Nanobody variants against toxin HigB-2

Target, the bacterial toxin HigB-2: MLFVELTPFIAFRAAHWADEELRSLQNHLLENPNAGDVIRGSSGLRKLRWAASGRGKRGGARVIYYHYVSNERIYLIYGYVKNEQEDLTPEQIKLLAQLMKDITHG

Starting nanobody, numbered sequentially along the chain: QVQLVESGGGLVQAGGSLRLSCAASGSTSEPYPMGWYRQAPGKQRELVAAILRSGYIYYADSVKGRFTISRGNAKNTVYLQMNSLSVEDTAVYYCAAIIPLRTDDPYVERIYLYWGQGTQVTVSS

Here is the predicted structure of the unmutated complex.
Amino acid sequence: MLFVELTPFIAFRAAHWADEELRSLQNHLLENPNAGDVIRGSSGLRKLRWAASGRGKRGGARVIYYHYVSNERIYLIYGYVKNEQEDLTPEQIKLLAQLMKDITHG
Amino acid sequence: QVQLVESGGGLVQAGGSLRLSCAASGSTSEPYPMGWYRQAPGKQRELVAAILRSGYIYYADSVKGRFTISRGNAKNTVYLQMNSLSVEDTAVYYCAAIIPLRTDDPYVERIYLYWGQGTQVTVSS
Repeated sequence: MLFVELTPFIAFRAAHWADEELRSLQNHLLENPNAGDVIRGSSGLRKLRWAASGRGKRGGARVIYYHYVSNERIYLIYGYVKNEQEDLTPEQIKLLAQLMKDITHG
Repeated sequence: QVQLVESGGGLVQAGGSLRLSCAASGSTSEPYPMGWYRQAPGKQRELVAAILRSGYIYYADSVKGRFTISRGNAKNTVYLQMNSLSVEDTAVYYCAAIIPLRTDDPYVERIYLYWGQGTQVTVSS
């Protein structure tokens, strides 16, 4: 299983997580790649609710990712904390879905 | 490695138009996914428009019907035609491109969003 990080996710984890938190997420997705809920209308993007470990905060993180089964890749696309940002709009979801098609099929 | 060069910014009166252009350095057989972000003082950088390799186009709601993104003859050149400008469009506009980068770790790949230095657009009333 290969993890592919996009810049928005890299920026999120650098601002919010220690390296241990990224490793925990990766191990969780290795055991259950389909843990996140499929986002409606997204052609397979998933949203995973991720609670901070250790000295956790109220309102966990949300991780947007894509599991590309035929290539054994997990694309970590975006992350946010619910209280800091609104959910993605339907148009933003459509853009991300098209971007993943470009990246995976192009 | 890859450099993005924006041009076309400046001062314009409300209701006016500007055309931004951006060229990405480097040779490629296929175009990069490219777009435009903007950042007004004290605000977060926001995606304004994007054009993907497939030709799919995205616009933020705040600019729909007023802004048009397009590619030039060179595959890694994009334009942003901005019409009916208002004071709320005042910002630094950044050209952006999505470019895969291999890392030294064979189990990790990264896909970077590159930005240029930006071009100032100021809309006066």

All structures and binding outcomes here are computational predictions, and none has been measured.

1. Arginine in place of Tyr56, with phenylalanine in place of Tyr112, is expected to hurt. In the parent sequence, Tyr56 of CDR2 rests against the target's helical Leu95 and Gln98, while Tyr112 of CDR3 only grazes target Thr7 and Ile10. The variant cannot be placed reliably, so lost aromatic packing is only a possible cause.

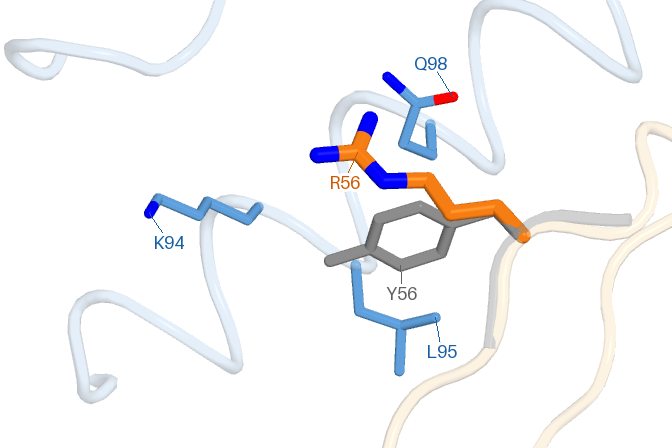
Arginine (orange) in place of Tyr56 (gray), overlaid on the parent pose, with target Lys94, Leu95 and Gln98 (blue). Each close-up shows one of several predicted models, with close polar atoms joined by dashes; a bond that most other predictions lack is treated as absent in the text.

2. Asparagine in place of Asp105 and isoleucine in place of Tyr112 are expected to enhance affinity greatly, and both enter the parent sequence. Within CDR3, position 105 still has no stable contact, position 112 still brushes target Thr7 and Ile10, and Ile111 loses a hydrogen bond to the Thr7 side chain. These contacts do not explain the gain.

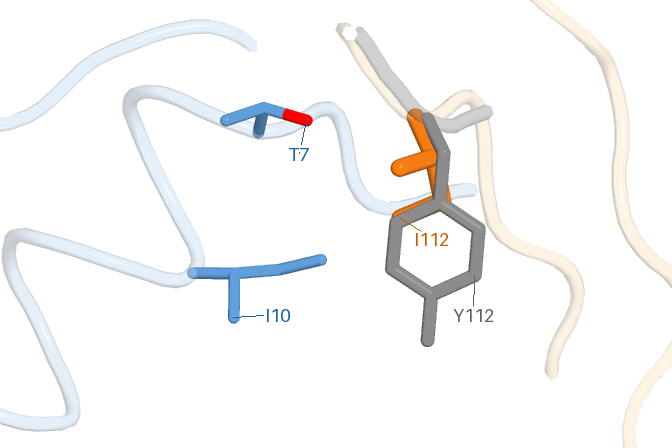
Isoleucine in place of Tyr112, with target Thr7 and Ile10.

3. Methionine in place of Pro33 and lysine in place of Ser54 are predicted to be harmful. Met33 in CDR1 gives up proline's contact with target Leu99. Lys54 lies against target Asp102 without serine's hydrogen bonds, and the binder's Arg53 loses its own bonds there too. An opposite charge may be a poor substitute for a small, well-placed hydroxyl, though either mutation could be responsible.

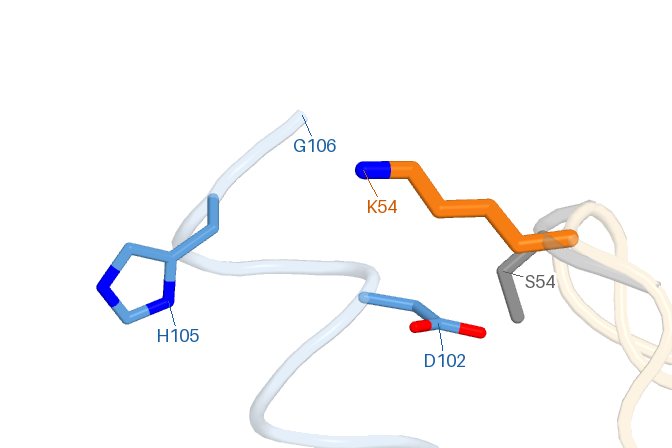
Lysine in place of Ser54, with target Asp102, His105 and Gly106.

4. With tyrosine in place of Arg53 and histidine in place of Arg110, affinity is expected to fall sharply. Arg53 in CDR2 hydrogen-bonds to target Asp102, and Arg110 in CDR3 forms a salt bridge with target Glu5. Neither replacement holds a contact, and the nanobody sits differently, perhaps because two separate polar anchors go at once.

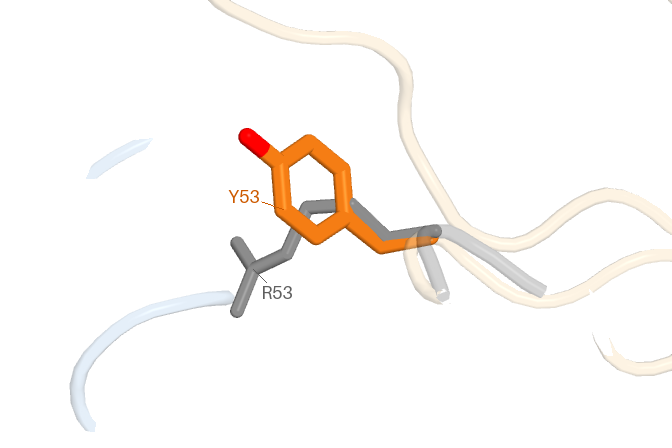
Tyrosine in place of Arg53, with the parent overlaid on the new pose and no target residue near enough to draw.

5. Phenylalanine in place of both Tyr59 and Tyr107 is predicted to be harmless but no improvement, so the parent sequence stays. Position 59 loses only a faint contact with target Glu91. Position 107 bonds to target Phe3 backbone to backbone, which needs no side-chain hydroxyl.

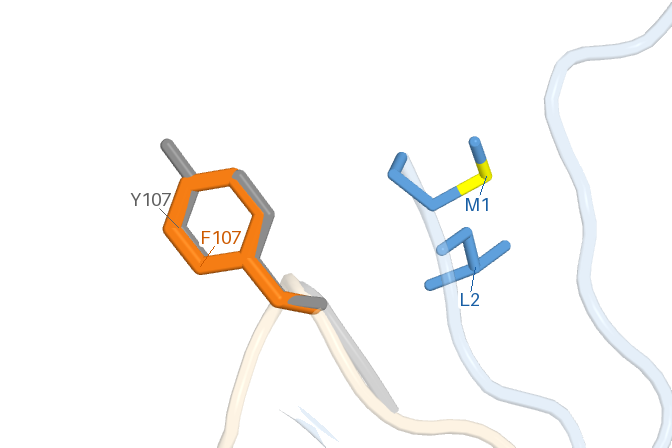
Phenylalanine in place of Tyr107, with target Met1 and Leu2.

6. Phenylalanine in place of Ile98 and arginine in place of Leu101, both in CDR3, are expected to help and are carried forward. Phe98 keeps isoleucine's contact with target Leu99 and also reaches target Pro8, spanning nonpolar side chains on two helices. Position 101 has no lasting contact before or after, so the larger ring is the likelier contributor, although it is not tested alone.

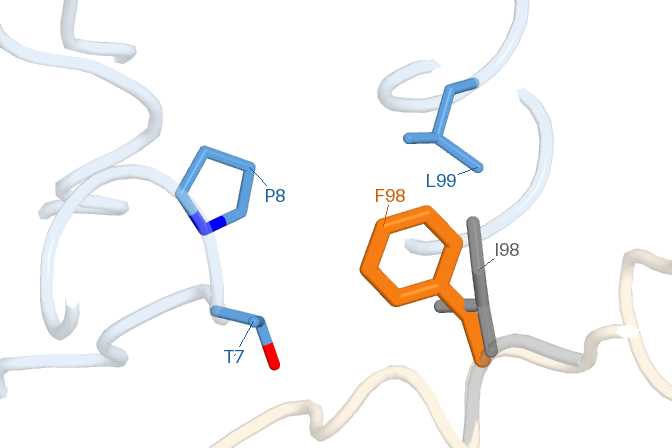
Phenylalanine in place of Ile98, with target Thr7, Pro8 and Leu99.

7. A variant with histidine in place of Tyr56 and isoleucine in place of Leu113 is expected to have reduced affinity. Tyr56 now lies against target Lys94 and Gln98, whereas the smaller histidine scarcely reaches Gln98. Framework Lys64 also loses its salt bridge to target Glu91. Ile113 retains the contacts with target Thr7 and adds Pro8, apparently too little to compensate.

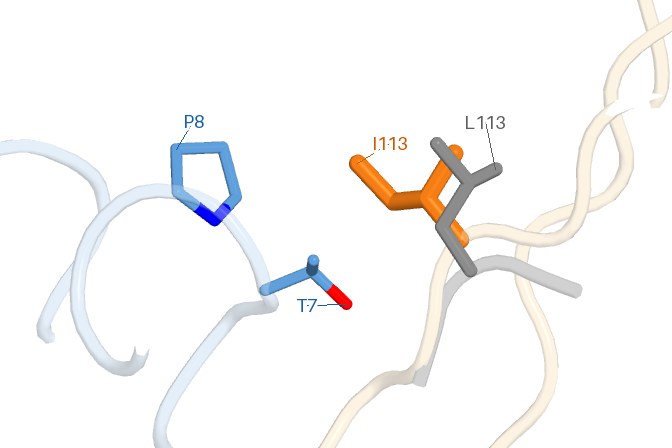
Isoleucine in place of Leu113, with target Thr7 and Pro8.

8. Phenylalanine in place of Tyr107, paired with tyrosine in place of Glu109, is predicted to be harmful. CDR3 keeps its backbone bonds to the target strand at Phe3 and Glu5, and Tyr109 adds packing against target Val4, so the contacts show no clear cause. Since variant 5 tolerates Phe107, suspicion falls on replacing the glutamate.

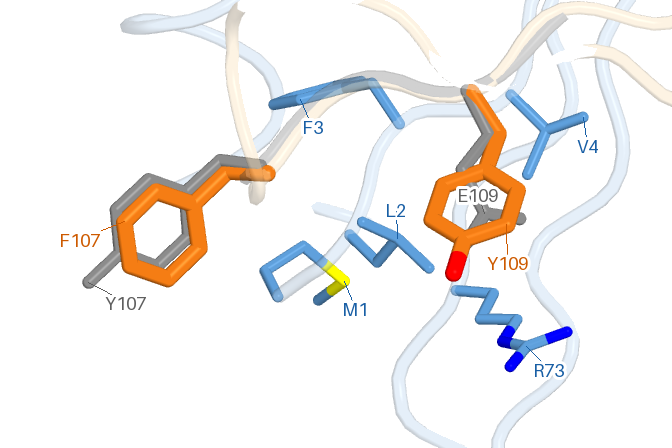
Tyrosine in place of Glu109 and phenylalanine in place of Tyr107, with target Leu2, Phe3, Val4 and Arg73.

9. Serine in place of Tyr56 and threonine in place of Ile111 are expected to hurt badly. In the parent sequence, Ile111 nestles among target Val4, Leu6, Tyr75 and Ile103, while Tyr56 covers target Lys94 and Gln98. No dependable pose emerges for the variant. Smaller polar side chains probably suit these sites poorly, especially the hydrophobic pocket around Ile111.

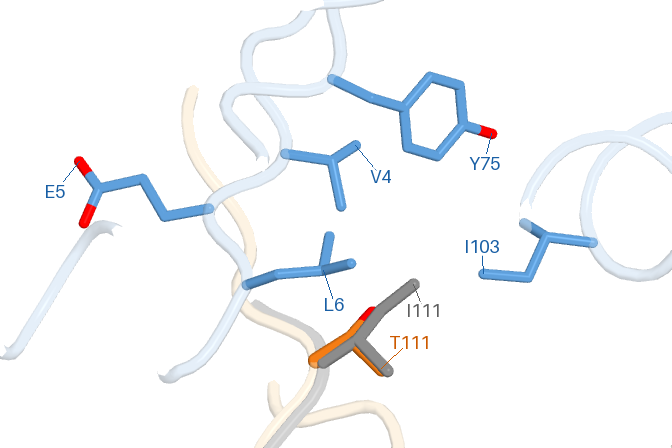
Threonine in place of Ile111, with target Val4, Leu6, Tyr75 and Ile103.

10. Isoleucine in place of Pro106 and glutamate in place of Arg110 are predicted to make little difference, and neither is kept. Position 106 skims target Leu2 either way. Glu110 still packs against target Ile10, losing both the salt bridge to target Glu5 and the like-charge proximity to target Arg13. Those electrostatic changes may roughly cancel.

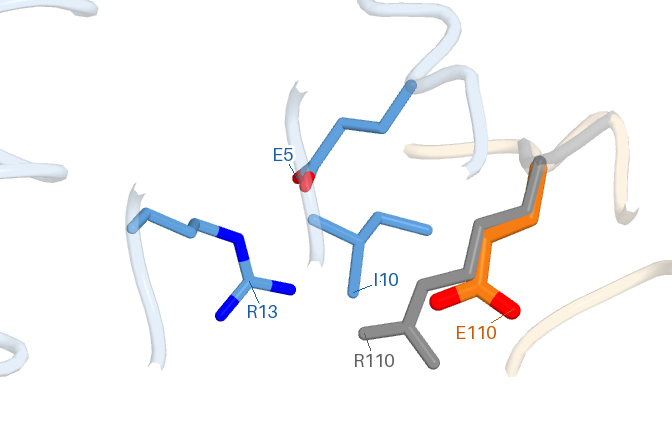
Glutamate in place of Arg110, with target Glu5, Ile10 and Arg13.

11. Arginine in place of Tyr56, this time with phenylalanine in place of Arg110, is expected to reduce affinity. The nanobody adopts another pose, in which neither new residue engages the target consistently. Losing the tyrosine's helix packing, or Arg110's hold on target Glu5 and Ile10, could account for this.

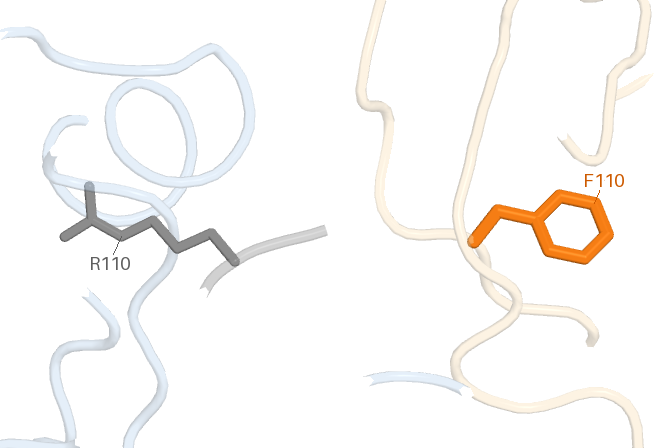
Phenylalanine in place of Arg110, with the parent overlaid on the new pose and no target residue within drawing range.

12. Isoleucine in place of Glu109 and lysine in place of Arg110 are expected to hurt. Ile109 preserves the backbone pairing and adds contact with target Val4. Lys110 still touches target Ile10 but no longer bridges to Glu5, while staying close to target Arg13. It may therefore keep arginine's repulsion without its attraction, though Ile109 could share the blame.

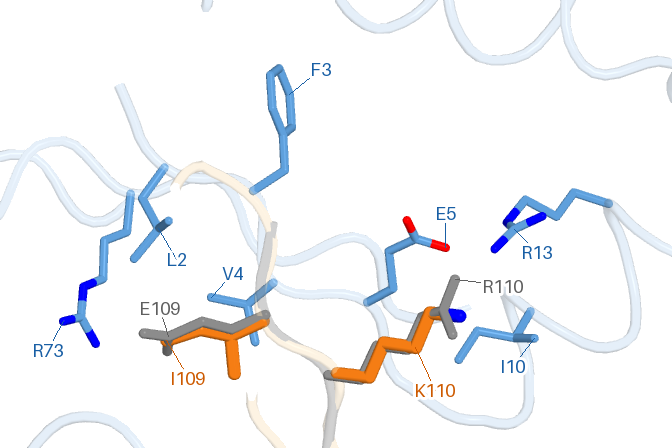
Isoleucine in place of Glu109 and lysine in place of Arg110, with target Val4, Glu5, Ile10, Arg13 and Arg73.

13. Serine in place of Leu52 and threonine in place of Phe98 are predicted to be very harmful. Both original side chains press on target Leu99, with Leu52 also meeting Gln98 and Asp102. The pose slides, leaving Ser52 grazing target His105 and Gly106, and Thr98 against target Ile103. The Leu99 patch seems to need larger nonpolar partners.

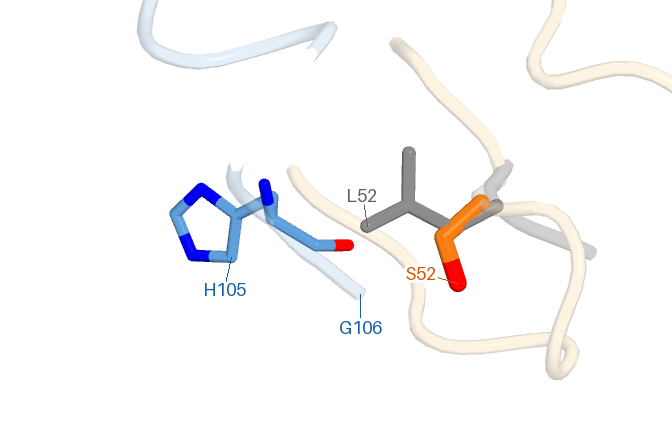
Serine in place of Leu52, with the parent overlaid on the new pose, beside target His105 and Gly106.

14. Glutamate in place of Arg110, combined with asparagine in place of Leu113, is expected to reduce affinity. Glu110 behaves as in variant 10, and Asn113 keeps the contacts with target Thr7, but the binder's Phe98 comes away from target Leu99. Given the earlier tolerance of Glu110, the polar asparagine may be unsettling nearby hydrophobic packing.

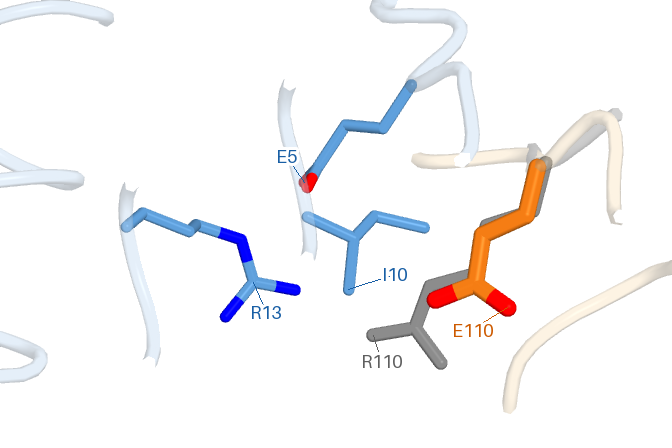
Glutamate in place of Arg110, with target Glu5, Ile10 and Arg13.

15. For aspartate in place of Tyr56 and tyrosine in place of Glu109, a large loss of affinity is expected. Asp56 finds no stable partner, despite the positive target Lys94 that tyrosine touches. Tyr109 keeps the backbone bonds but trades target Leu2 for Val4. The binder's Leu52 and Lys64 lose target Leu99 and Glu91 respectively, suggesting a loosening along the helix.

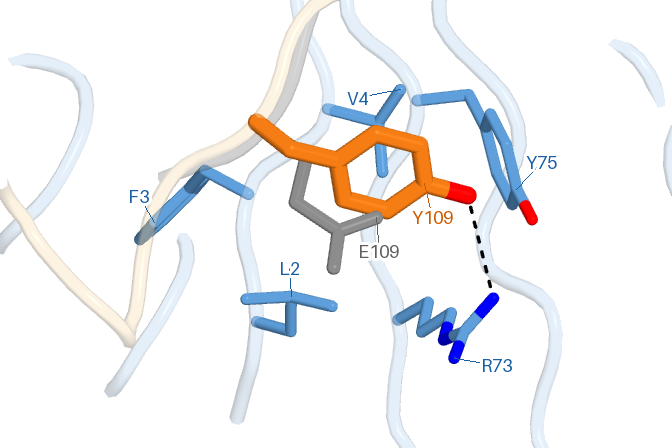
Tyrosine in place of Glu109, with target Leu2, Phe3, Val4, Arg73 and Tyr75.

16. Leucine in place of Pro33 and phenylalanine in place of Tyr58 are predicted to be helpful, and both are kept. Leu33 touches target Leu99 less than proline does, and Phe58 stays against target Leu95. Elsewhere, the binder's Tyr32 gains packing with target Ile103, and Leu52 with target Leu95, while Arg53 loses its backbone bond to target Asp102. The benefit may be indirect and cannot be assigned to either mutation.

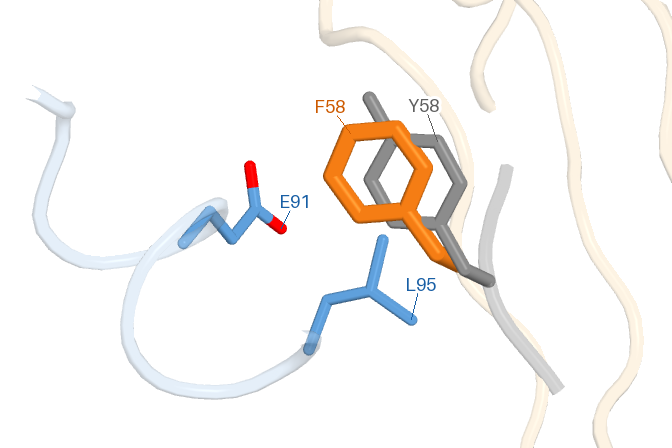
Phenylalanine in place of Tyr58, with target Glu91 and Leu95.

The best design is variant 16, which carries Leu33, Phe58, Phe98, Arg101, Asn105 and Ile112. Its interface is modelled with confidence, and it is expected to bind far better than the starting nanobody.

Final sequence: QVQLVESGGGLVQAGGSLRLSCAASGSTSEPYLMGWYRQAPGKQRELVAAILRSGYIFYADSVKGRFTISRGNAKNTVYLQMNSLSVEDTAVYYCAAFIPRRTDNPYVERIILYWGQGTQVTVSS

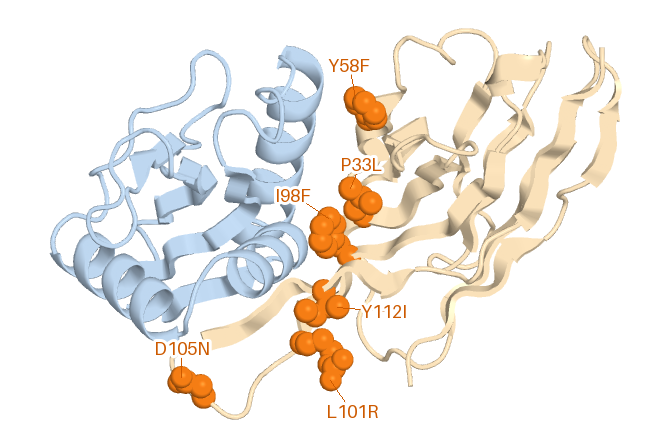
The final complex, with the target pale blue, the binder pale orange and the side chains that differ from the start as orange spheres.

The predictions favor a binder that engages both the target's first strand and its C-terminal helix. Along the strand, binder positions 107, 109 and 111 pair through their backbones, with hydrophobic Ile111 filling the adjacent pocket and Leu113 against target Thr7. Glutamate appears preferable at 109, where it bridges to target Arg73 in the starting and final models, though not in every intermediate. Position 110 accepts arginine or, in one pairing, glutamate.

Along the helix, the predictions favor nonpolar or aromatic side chains at binder positions 52, 56, 58 and 98, covering target Leu95, Gln98 and Leu99. The binder's Ser54 and Lys64 flank these with polar bonds to target Asp102 and Glu91. Because all mutations come in pairs, the cautions are inferences: avoid small polar residues at 52, 98 and 111, replacing Tyr56 or Glu109, and removing Arg53 and Arg110 together.